# Substitutions in a minibinder against a Bacillota acyltransferase

The starting design is a 64-residue minibinder whose three helices sit against a helix near the beginning of the target chain and the loops beside it. The target is an acyltransferase from Bacillota, and the sequence used may be a single domain of it.

Target sequence: MIMIDKINFFFSRNGFTRGKILKKKKYLKFCGDNVFFQPRKIPSDAKLVSLGNNVVIASQVVFINHDVMHHVFNNIEKHSTSYHMGKIEIGDNVFIGANTILFPNIKISDNVIIAAGSHVYKDINQSGVYAGIPLKKIKEFEKVFEVRKKEHSMNKDLSREEIIKQIWKS

Starting design: HHLDLTPEEQAVALARVRAFARRYPDDDSPDVVEMKRILRRYEANKSADGLERFNREMVELITN

In silico complex, binder last:
């Protein structure tokens, strides 16, 4: 990957533009349609990352595809271990909240919402909303969707200031 | 190292950093804050050494 590509990605207009760049330039193993990628840096191990359709990657999400633990182990027993790499696979209709760390060798199923600040080090094989320490399913995906549709109906004709006032009345 | 900006890449990066800082003065995201700090440092010292530092720091920001 040449430096001008990294410059163009970093200074791109918004997360939808970055999603289109990831798909068009084929930096990832796979990148679906309607990807919103808020980070301004292409993942360092991009070919080990797969994103499905309709995926939102929020700010400061970190993709960890490798480690250097072999430097530790090889000082315990010389020449015994190697550099480790693992893939990160994300399905369709997935939201990854800001400041989430994605660890190597994980797969996230379709229709999953990961709360901000999460550490994902195990597969997520069931749709839903995941939060907390340890990370657990806390709601159905569809429940959050229905709540947010109702919120939209209530707010669609309101100004930002009116919405703020509405929020504080509850 | 192969991470150094070519003269063309450097010109593009500098122009884009300046334009971005003007367009989004209130953006407080960590990458943009660091970008603005790098720009301010270069604007304070536009010597050859200042330009080389801008080059090195911008490469680190963009690739790290």
């Amino acid at each position: 990957m040449i430096m001008i590509d990294k410059i163009n990605f970093f200074f791109s207009r918004n997360g939808f533009t970055r999603g289109k760049i990831l798909k068009k330039k084929k930096y990832l193993k796979f990148c679906g349609d309607n990807v919103f990628f808020q980070p301004r840096k292409i993942p360092s191990d991009a070919k080990l990352v797969s994103l499905g359709n309709n995926v939102v990657i929020a700010s400061q999400v970190v993709f960890i595809n490798h480690d250097v633990m072999h430097h530790v182990f090889n000082n315990i027993e010389k020449h015994s271990t190697s550099y480790h790499m693992g893939k990160i696979e994300i399905g369709d209709n997935v939201f990854i909240g800001a400041n989430t760390i994605l660890f190597p060798n994980i797969k996230i199923s379709d229709n999953v919402i990961i709360a901000a600040g999460s550490h994902v080090y195990k597969d997520i094989n069931q749709s839903g909303v995941y939060a907390g320490i340890p990370l657990k399913k806390i709601k159905e995906f569809e429940k959050v969707f229905e709540v947010r549709k109702k919120e939209h109906s209530m707010n669609k004709d309101l100004s930002r200031e009116e919405i703020i006032k509405q929020i504080w009345k509850s | 190292h192969h991470l150094d900006l070519t003269p063309e890449e450097q010109a593009v990066a500098l122009a884009r950093v300046r334009a971005f800082a003007r367009r989004y003065p209130d953006d407080d995201s960590p990458d943009v804050v660091e970008m603005k700090r790098i720009l301010r440092r270069y604007e304070a010292n536009k010597s050859a050494d200042g330009l080389e530092r801008f080059n090195r720091e911008m490469v680190e920001l963009i690739t790290n």

The target helix presents a hydrophobic face made of M3, I4, I7, F10 and F11. Binder residues L3, L5, E9, V12, V59 and T63 gather around the M3 and I4 end. Further along, binder L61 and I62 rest on target F10, while binder R16, V17, F20 and M35 surround target F11. Beside this face lies a positively charged rim, formed by target R13, R40 and K41.

Nothing here is measured: the structures are computed, and each effect comes from comparing modelled interfaces. Each mutant is compared with its parent sequence, the best design up to that point.

## R16N + D31H

What happens when binder R16 in helix 1 becomes asparagine and D31 in helix 2 becomes histidine? The pair is predicted to be strongly deleterious. In the parent sequence, R16 hydrogen-bonds to target N8 and lies against F11, while D31 touches target F10 and forms a salt bridge with K41. The mutant cannot be placed reliably on the target. Disrupting either set of contacts could be responsible, and neither substitution is kept.

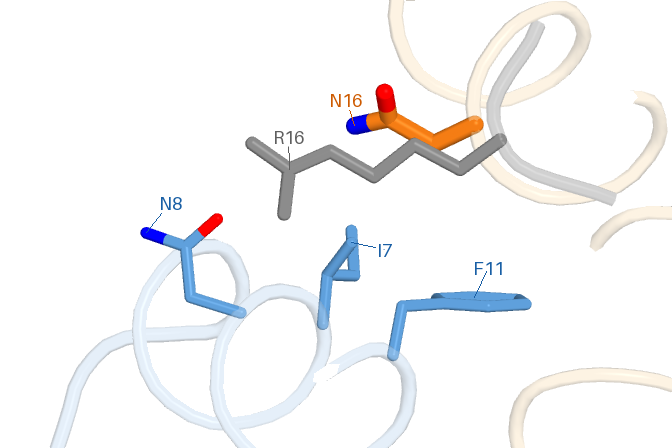
R16N near target I7, N8 and F11, with the mutant laid onto the parent's pose, the old side chain in gray, the new one in orange and target residues in blue. Each close-up shows one of several predicted models, with close polar atoms joined by dashes; the text counts only contacts that most of the models share.

## P30E

Does glutamate in place of the proline in binder helix 2 make a difference? It is predicted to be neutral. P30 rests against target Q60, which the glutamate only grazes, and elsewhere binder M58 meets target F11. The parent sequence stays as it is.

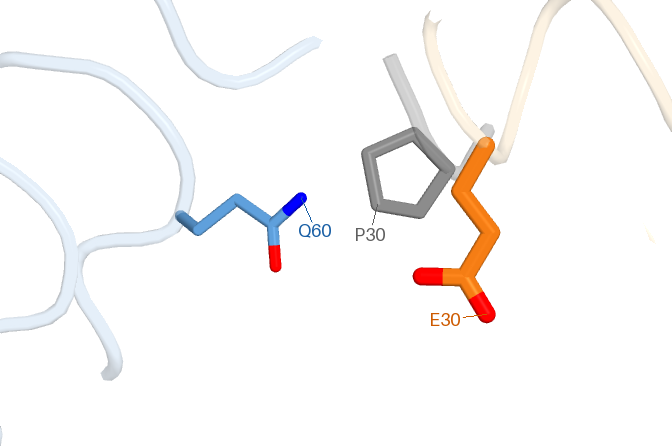
P30E beside target Q60.

## R16K + F20Y

How does the binder fare with lysine at 16 and tyrosine at 20, both in helix 1? Predicted affinity increases. K16 gives up arginine's hydrogen bond to target N8 but lies against I7 as well as F11. Y20 keeps the aromatic contact with target F11 and now hydrogen-bonds to R40, which phenylalanine only leaned on.

A ring tipped with a hydroxyl plausibly suits this boundary between hydrophobic and charged surface, although the effects of the two substitutions cannot be separated. Both enter the parent sequence.

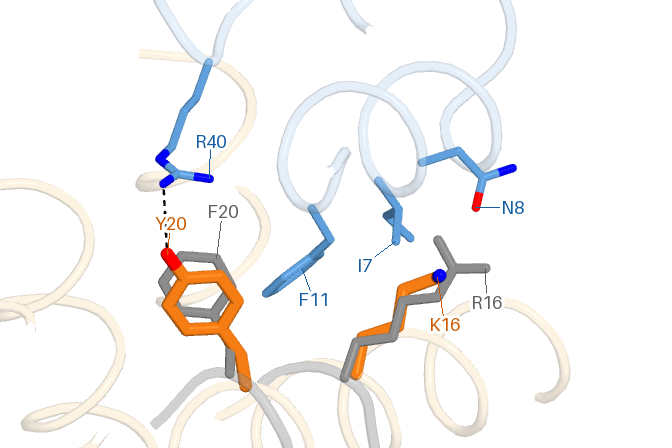
R16K + F20Y with target I7, N8, F11 and R40.

## P30K

What does a positive charge do at binder position 30? Predicted affinity is essentially unchanged. The proline only brushes target Q60 in this parent, and lysine finds no lasting partner. With either charge tolerated, the position appears peripheral, and P30 stays.

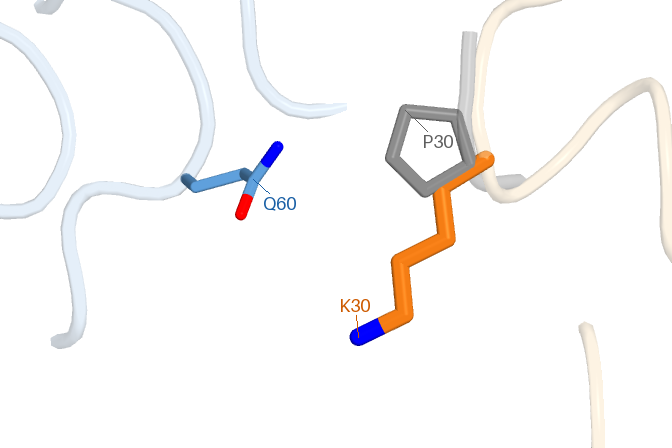
P30K near target Q60.

## L5A + K16F

What follows from alanine at 5, in the binder's opening loop, together with phenylalanine at 16? This mutant is predicted to destabilize the complex severely and is set aside. In the parent, L5 covers target M3, and K16 lies along target I7 and F11. The mutant's placement is too uncertain for new contacts to be read. Alanine may leave M3 exposed, or a rigid ring may fit poorly where a flexible chain lay.

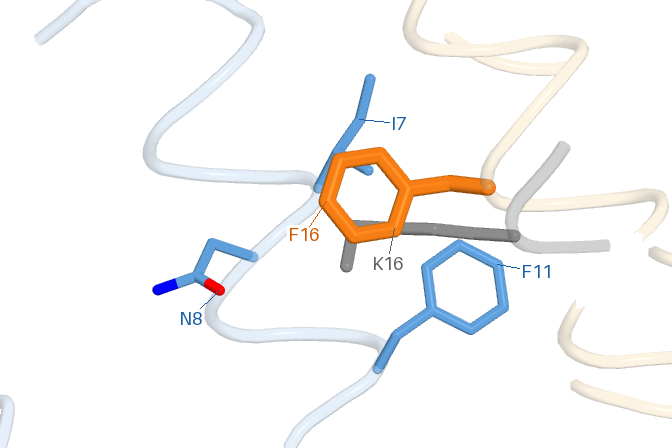
K16F with target I7, N8 and F11.

## H1S

Does it matter if the binder begins with serine instead of histidine? The computed effect is negligible. Neither residue holds a contact with the target from this end of the loop, so H1 remains.

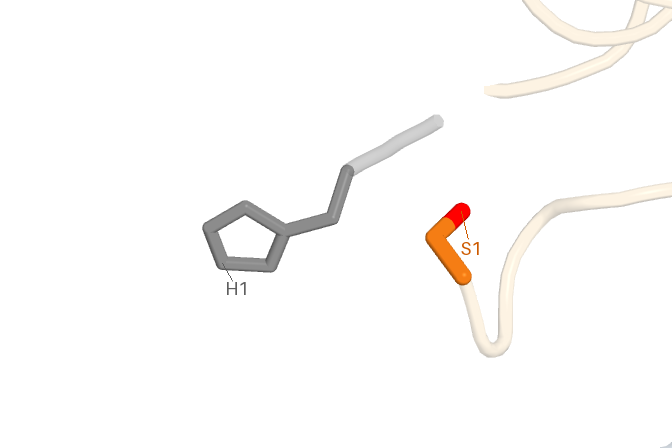
H1S, with the old binder laid onto the new pose and no target residue close enough to draw.

## R22A

What if R22 in binder helix 1 is trimmed to alanine? The substitution is predicted to be neutral and is not adopted. Neither side chain engages the target in a sustained way, which probably explains why both length and charge are dispensable.

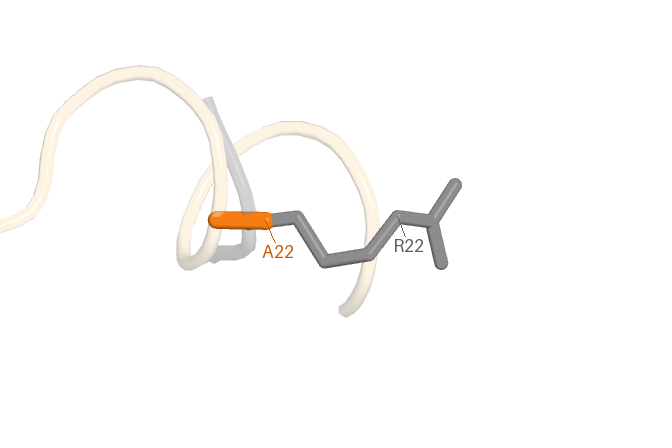
R22A, with no target residue near enough to be shown.

## R23E

How does the complex respond to a charge reversal at position 23 of binder helix 1? Predicted affinity holds steady. R23 has no stable target contact in the parent, whereas E23 forms a salt bridge with target R13. An ion pair at the edge of an interface may gain little over leaving both charges in water. The parent sequence retains R23.

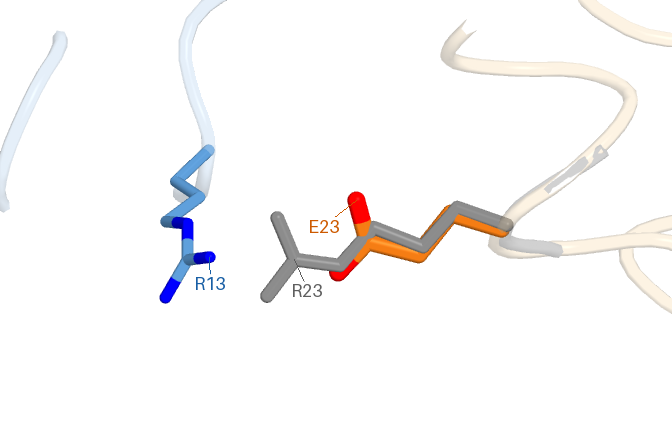
R23E beside target R13.

## M35I

What is the effect of a branched isoleucine in place of M35 in binder helix 2? It is computed to be neutral. Methionine touches target F11, and isoleucine reaches F10 too. Elsewhere, binder D31 gains packing and a salt bridge with target R40, and binder M58 meets target F11, while binder I62 loses target K6. The rearrangement brings no clear net gain, and M35 stays.

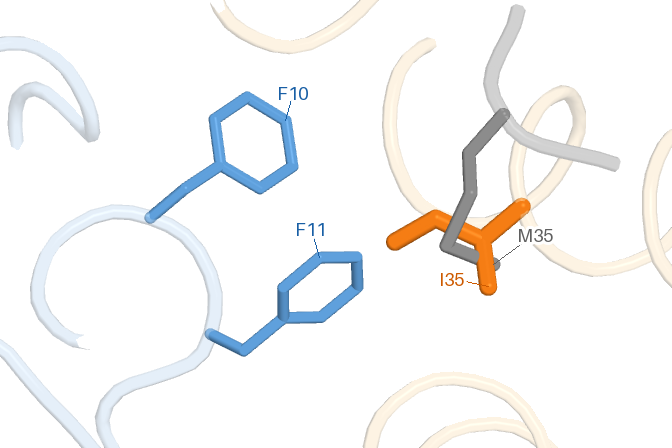
M35I with target F10 and F11.

## S29E

What does glutamate do at position 29, in the loop before binder helix 2? It is predicted to stabilize the complex. Serine makes no lasting target contact, but the longer glutamate lies against target R40 and forms a salt bridge with it. Its reach and negative charge probably both help, and the contrast with R23E suggests that a salt bridge's value depends on its location. S29E joins R16K + F20Y in the parent sequence.

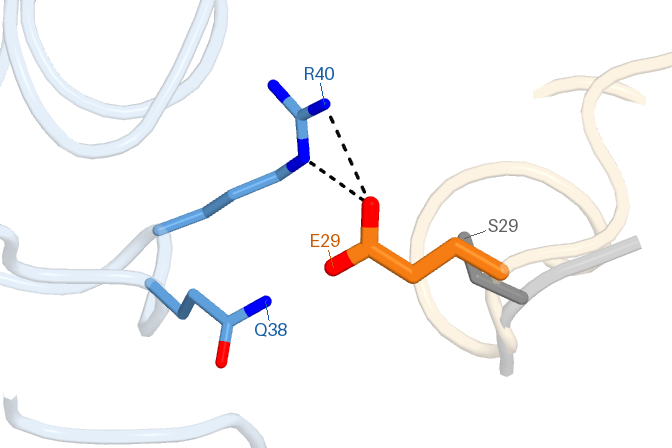
S29E with target Q38 and R40.

## V17S

How does serine compare with valine at position 17 of binder helix 1? The substitution is predicted to be beneficial. Both residues touch target F11, and the new contacts appear elsewhere: binder E29 hydrogen-bonds to target Q38, and binder V32 settles against target R40. One interpretation is that a smaller side chain beside F11 lets the binder seat more closely against the neighboring loop. V17S is carried forward.

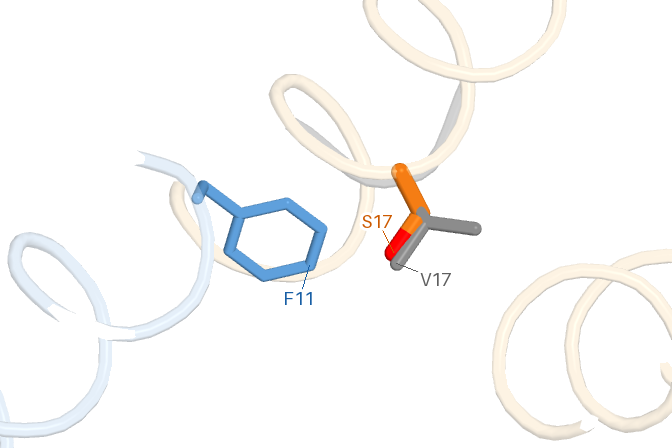
V17S beside target F11.

## I62M

What changes when I62 in binder helix 3 becomes methionine? Predicted affinity stays about level. Methionine preserves the contacts with target I7 and F10 but loses K6, which binder T63 picks up. Binder M58 also meets target F11. Either hydrophobic side chain seems able to cover this patch, and the parent keeps I62.

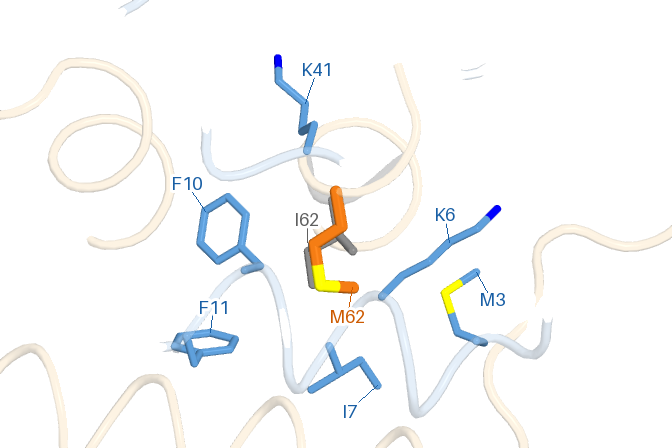
I62M among target M3, K6, I7, F10, F11 and K41.

## V32Y + N64H

What comes of tyrosine at 32 in binder helix 2, combined with histidine at the C-terminus? Predicted affinity decreases. V32 rests on target R40, whereas Y32 has no consistent target contact. H64 makes a backbone hydrogen bond to target K41, which N64 only skims. Binder D27 also gains a salt bridge with target R40, but binder E29 loses its hydrogen bond to target Q38.

The losses along this loop may outweigh the gains, though neither substitution can be singled out. The parent sequence is unchanged.

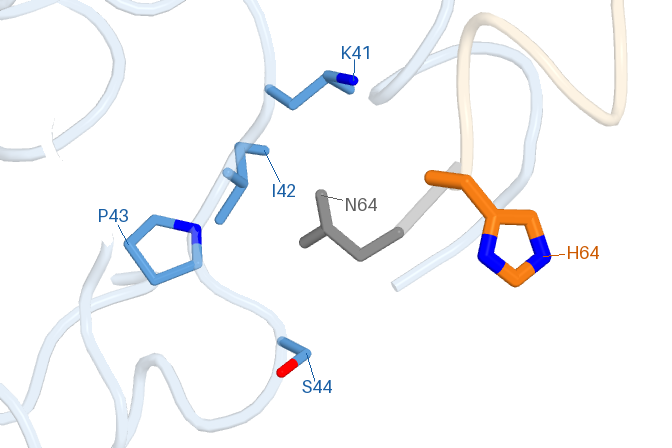
N64H near target K41, I42, P43 and S44.

## S17R

What happens with arginine at binder position 17? It is computed to be highly unfavorable. Serine sits directly against target F11, and with arginine there the binder has no dependable modelled position. Serine outranks valine and arginine falls far below serine, which suggests that space is tight, although the added charge may also matter. S17 stays.

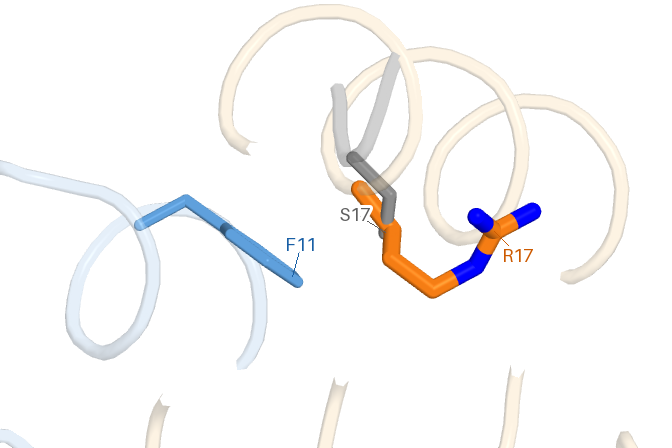
S17R beside target F11.

## E29V

How does valine serve in place of the binder's loop glutamate? It is predicted to be deleterious. E29 hydrogen-bonds to target Q38 and both leans on and pairs with R40. Valine, short and uncharged, maintains none of these contacts, which likely accounts for the decline. It is not adopted.

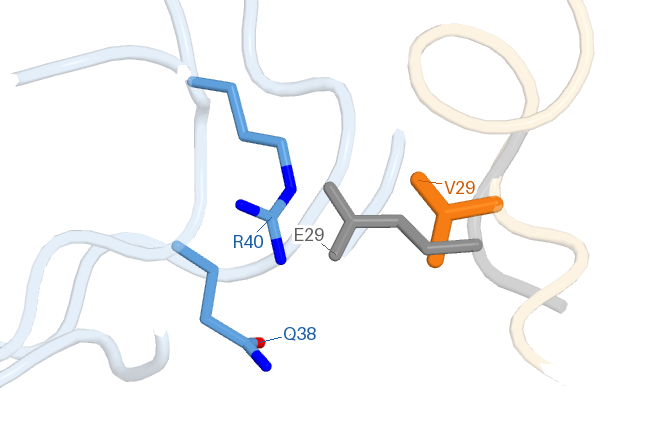
E29V with target Q38 and R40.

## E29K

And what about lysine at the same position? This substitution is predicted to destabilize the complex. K29 loses the interactions with target R40 and scarcely reaches Q38. New contacts from binder M58 to target F11 and from binder I62 to target M3 do not compensate. Since lysine is long but positive, length alone appears insufficient beside R40, and the parent keeps E29.

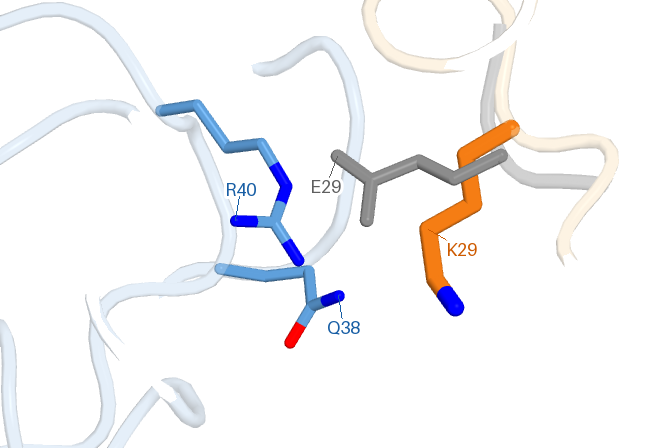
E29K near target Q38 and R40.

## S17R + D31R

What results from arginines at both 17 and 31 of the binder? Predicted affinity decreases sharply. In the parent, S17 touches target F11 and D31 touches target F10, but the mutant yields no trustworthy arrangement. S17R alone already has a large predicted cost, so this pair says little about D31R. Neither is kept.

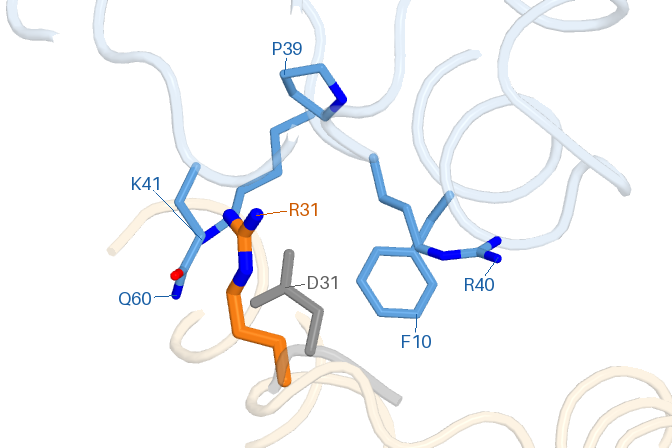
D31R near target F10, P39, R40, K41 and Q60, with the mutant laid onto the parent's pose.

## D31V + M35Y

How do valine at 31 and tyrosine at 35 act together in binder helix 2? The combination is predicted to be strongly deleterious and is not carried forward. Like the residues they replace, V31 touches target F10, and Y35 touches F10 and F11. Binder D27 gains a salt bridge with target R40 and binder L61 a backbone hydrogen bond to target K41, while binder V59 loses target M3. These contacts do not explain so large a drop.

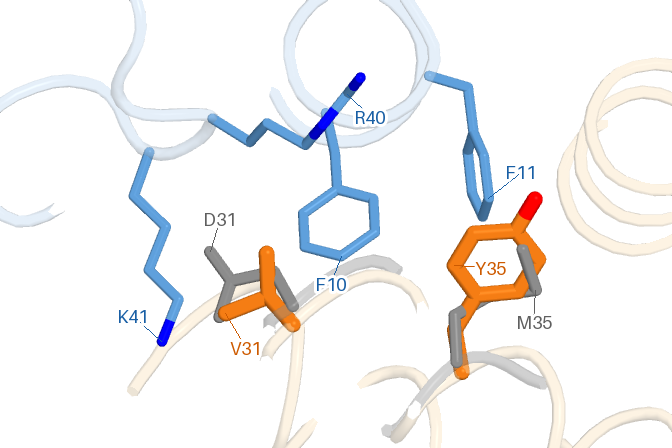
D31V + M35Y with target F10, F11, R40 and K41.

## The resulting design and what the target wants

The best design of the series carries R16K + V17S + F20Y + S29E. Its predicted affinity is far higher than that of the starting design, and its interface is modelled with confidence.

Final sequence: HHLDLTPEEQAVALAKSRAYARRYPDDDEPDVVEMKRILRRYEANKSADGLERFNREMVELITN

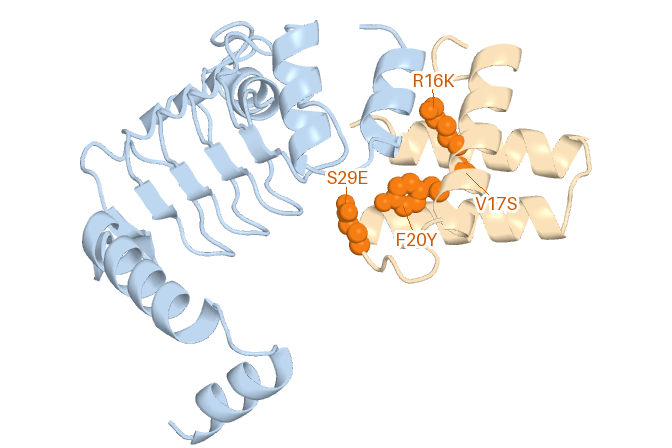
The whole final complex, with the target in pale blue, the binder in pale orange and the side chains that differ from the start as orange spheres.

The predictions favor a binder that covers the hydrophobic face of the target helix. Binder L5, E9, V59 and T63 surround target M3, binder V12 meets target I4, and binder E9, A13 and I62 lie against target I7. Target F10 is held by binder D31, M35, L61 and I62, and target F11 by binder K16, S17, Y20 and M35. Similar-sized hydrophobic residues are tolerated at binder positions 35 and 62, while position 17 does best with a small side chain.

On the charged rim, the favored partner is target R40. Glutamate at binder position 29 pairs with it and reaches target Q38, and tyrosine at 20, favored together with lysine at 16, hydrogen-bonds to it. The substitutions tried at binder positions 1, 22, 23 and 30 make little predicted difference.

The predictions argue against arginine at 17 and against giving up the negative charge at 29. They also disfavor R16N + D31H, L5A + K16F, V32Y + N64H and D31V + M35Y, although those warnings apply to each pair as a whole.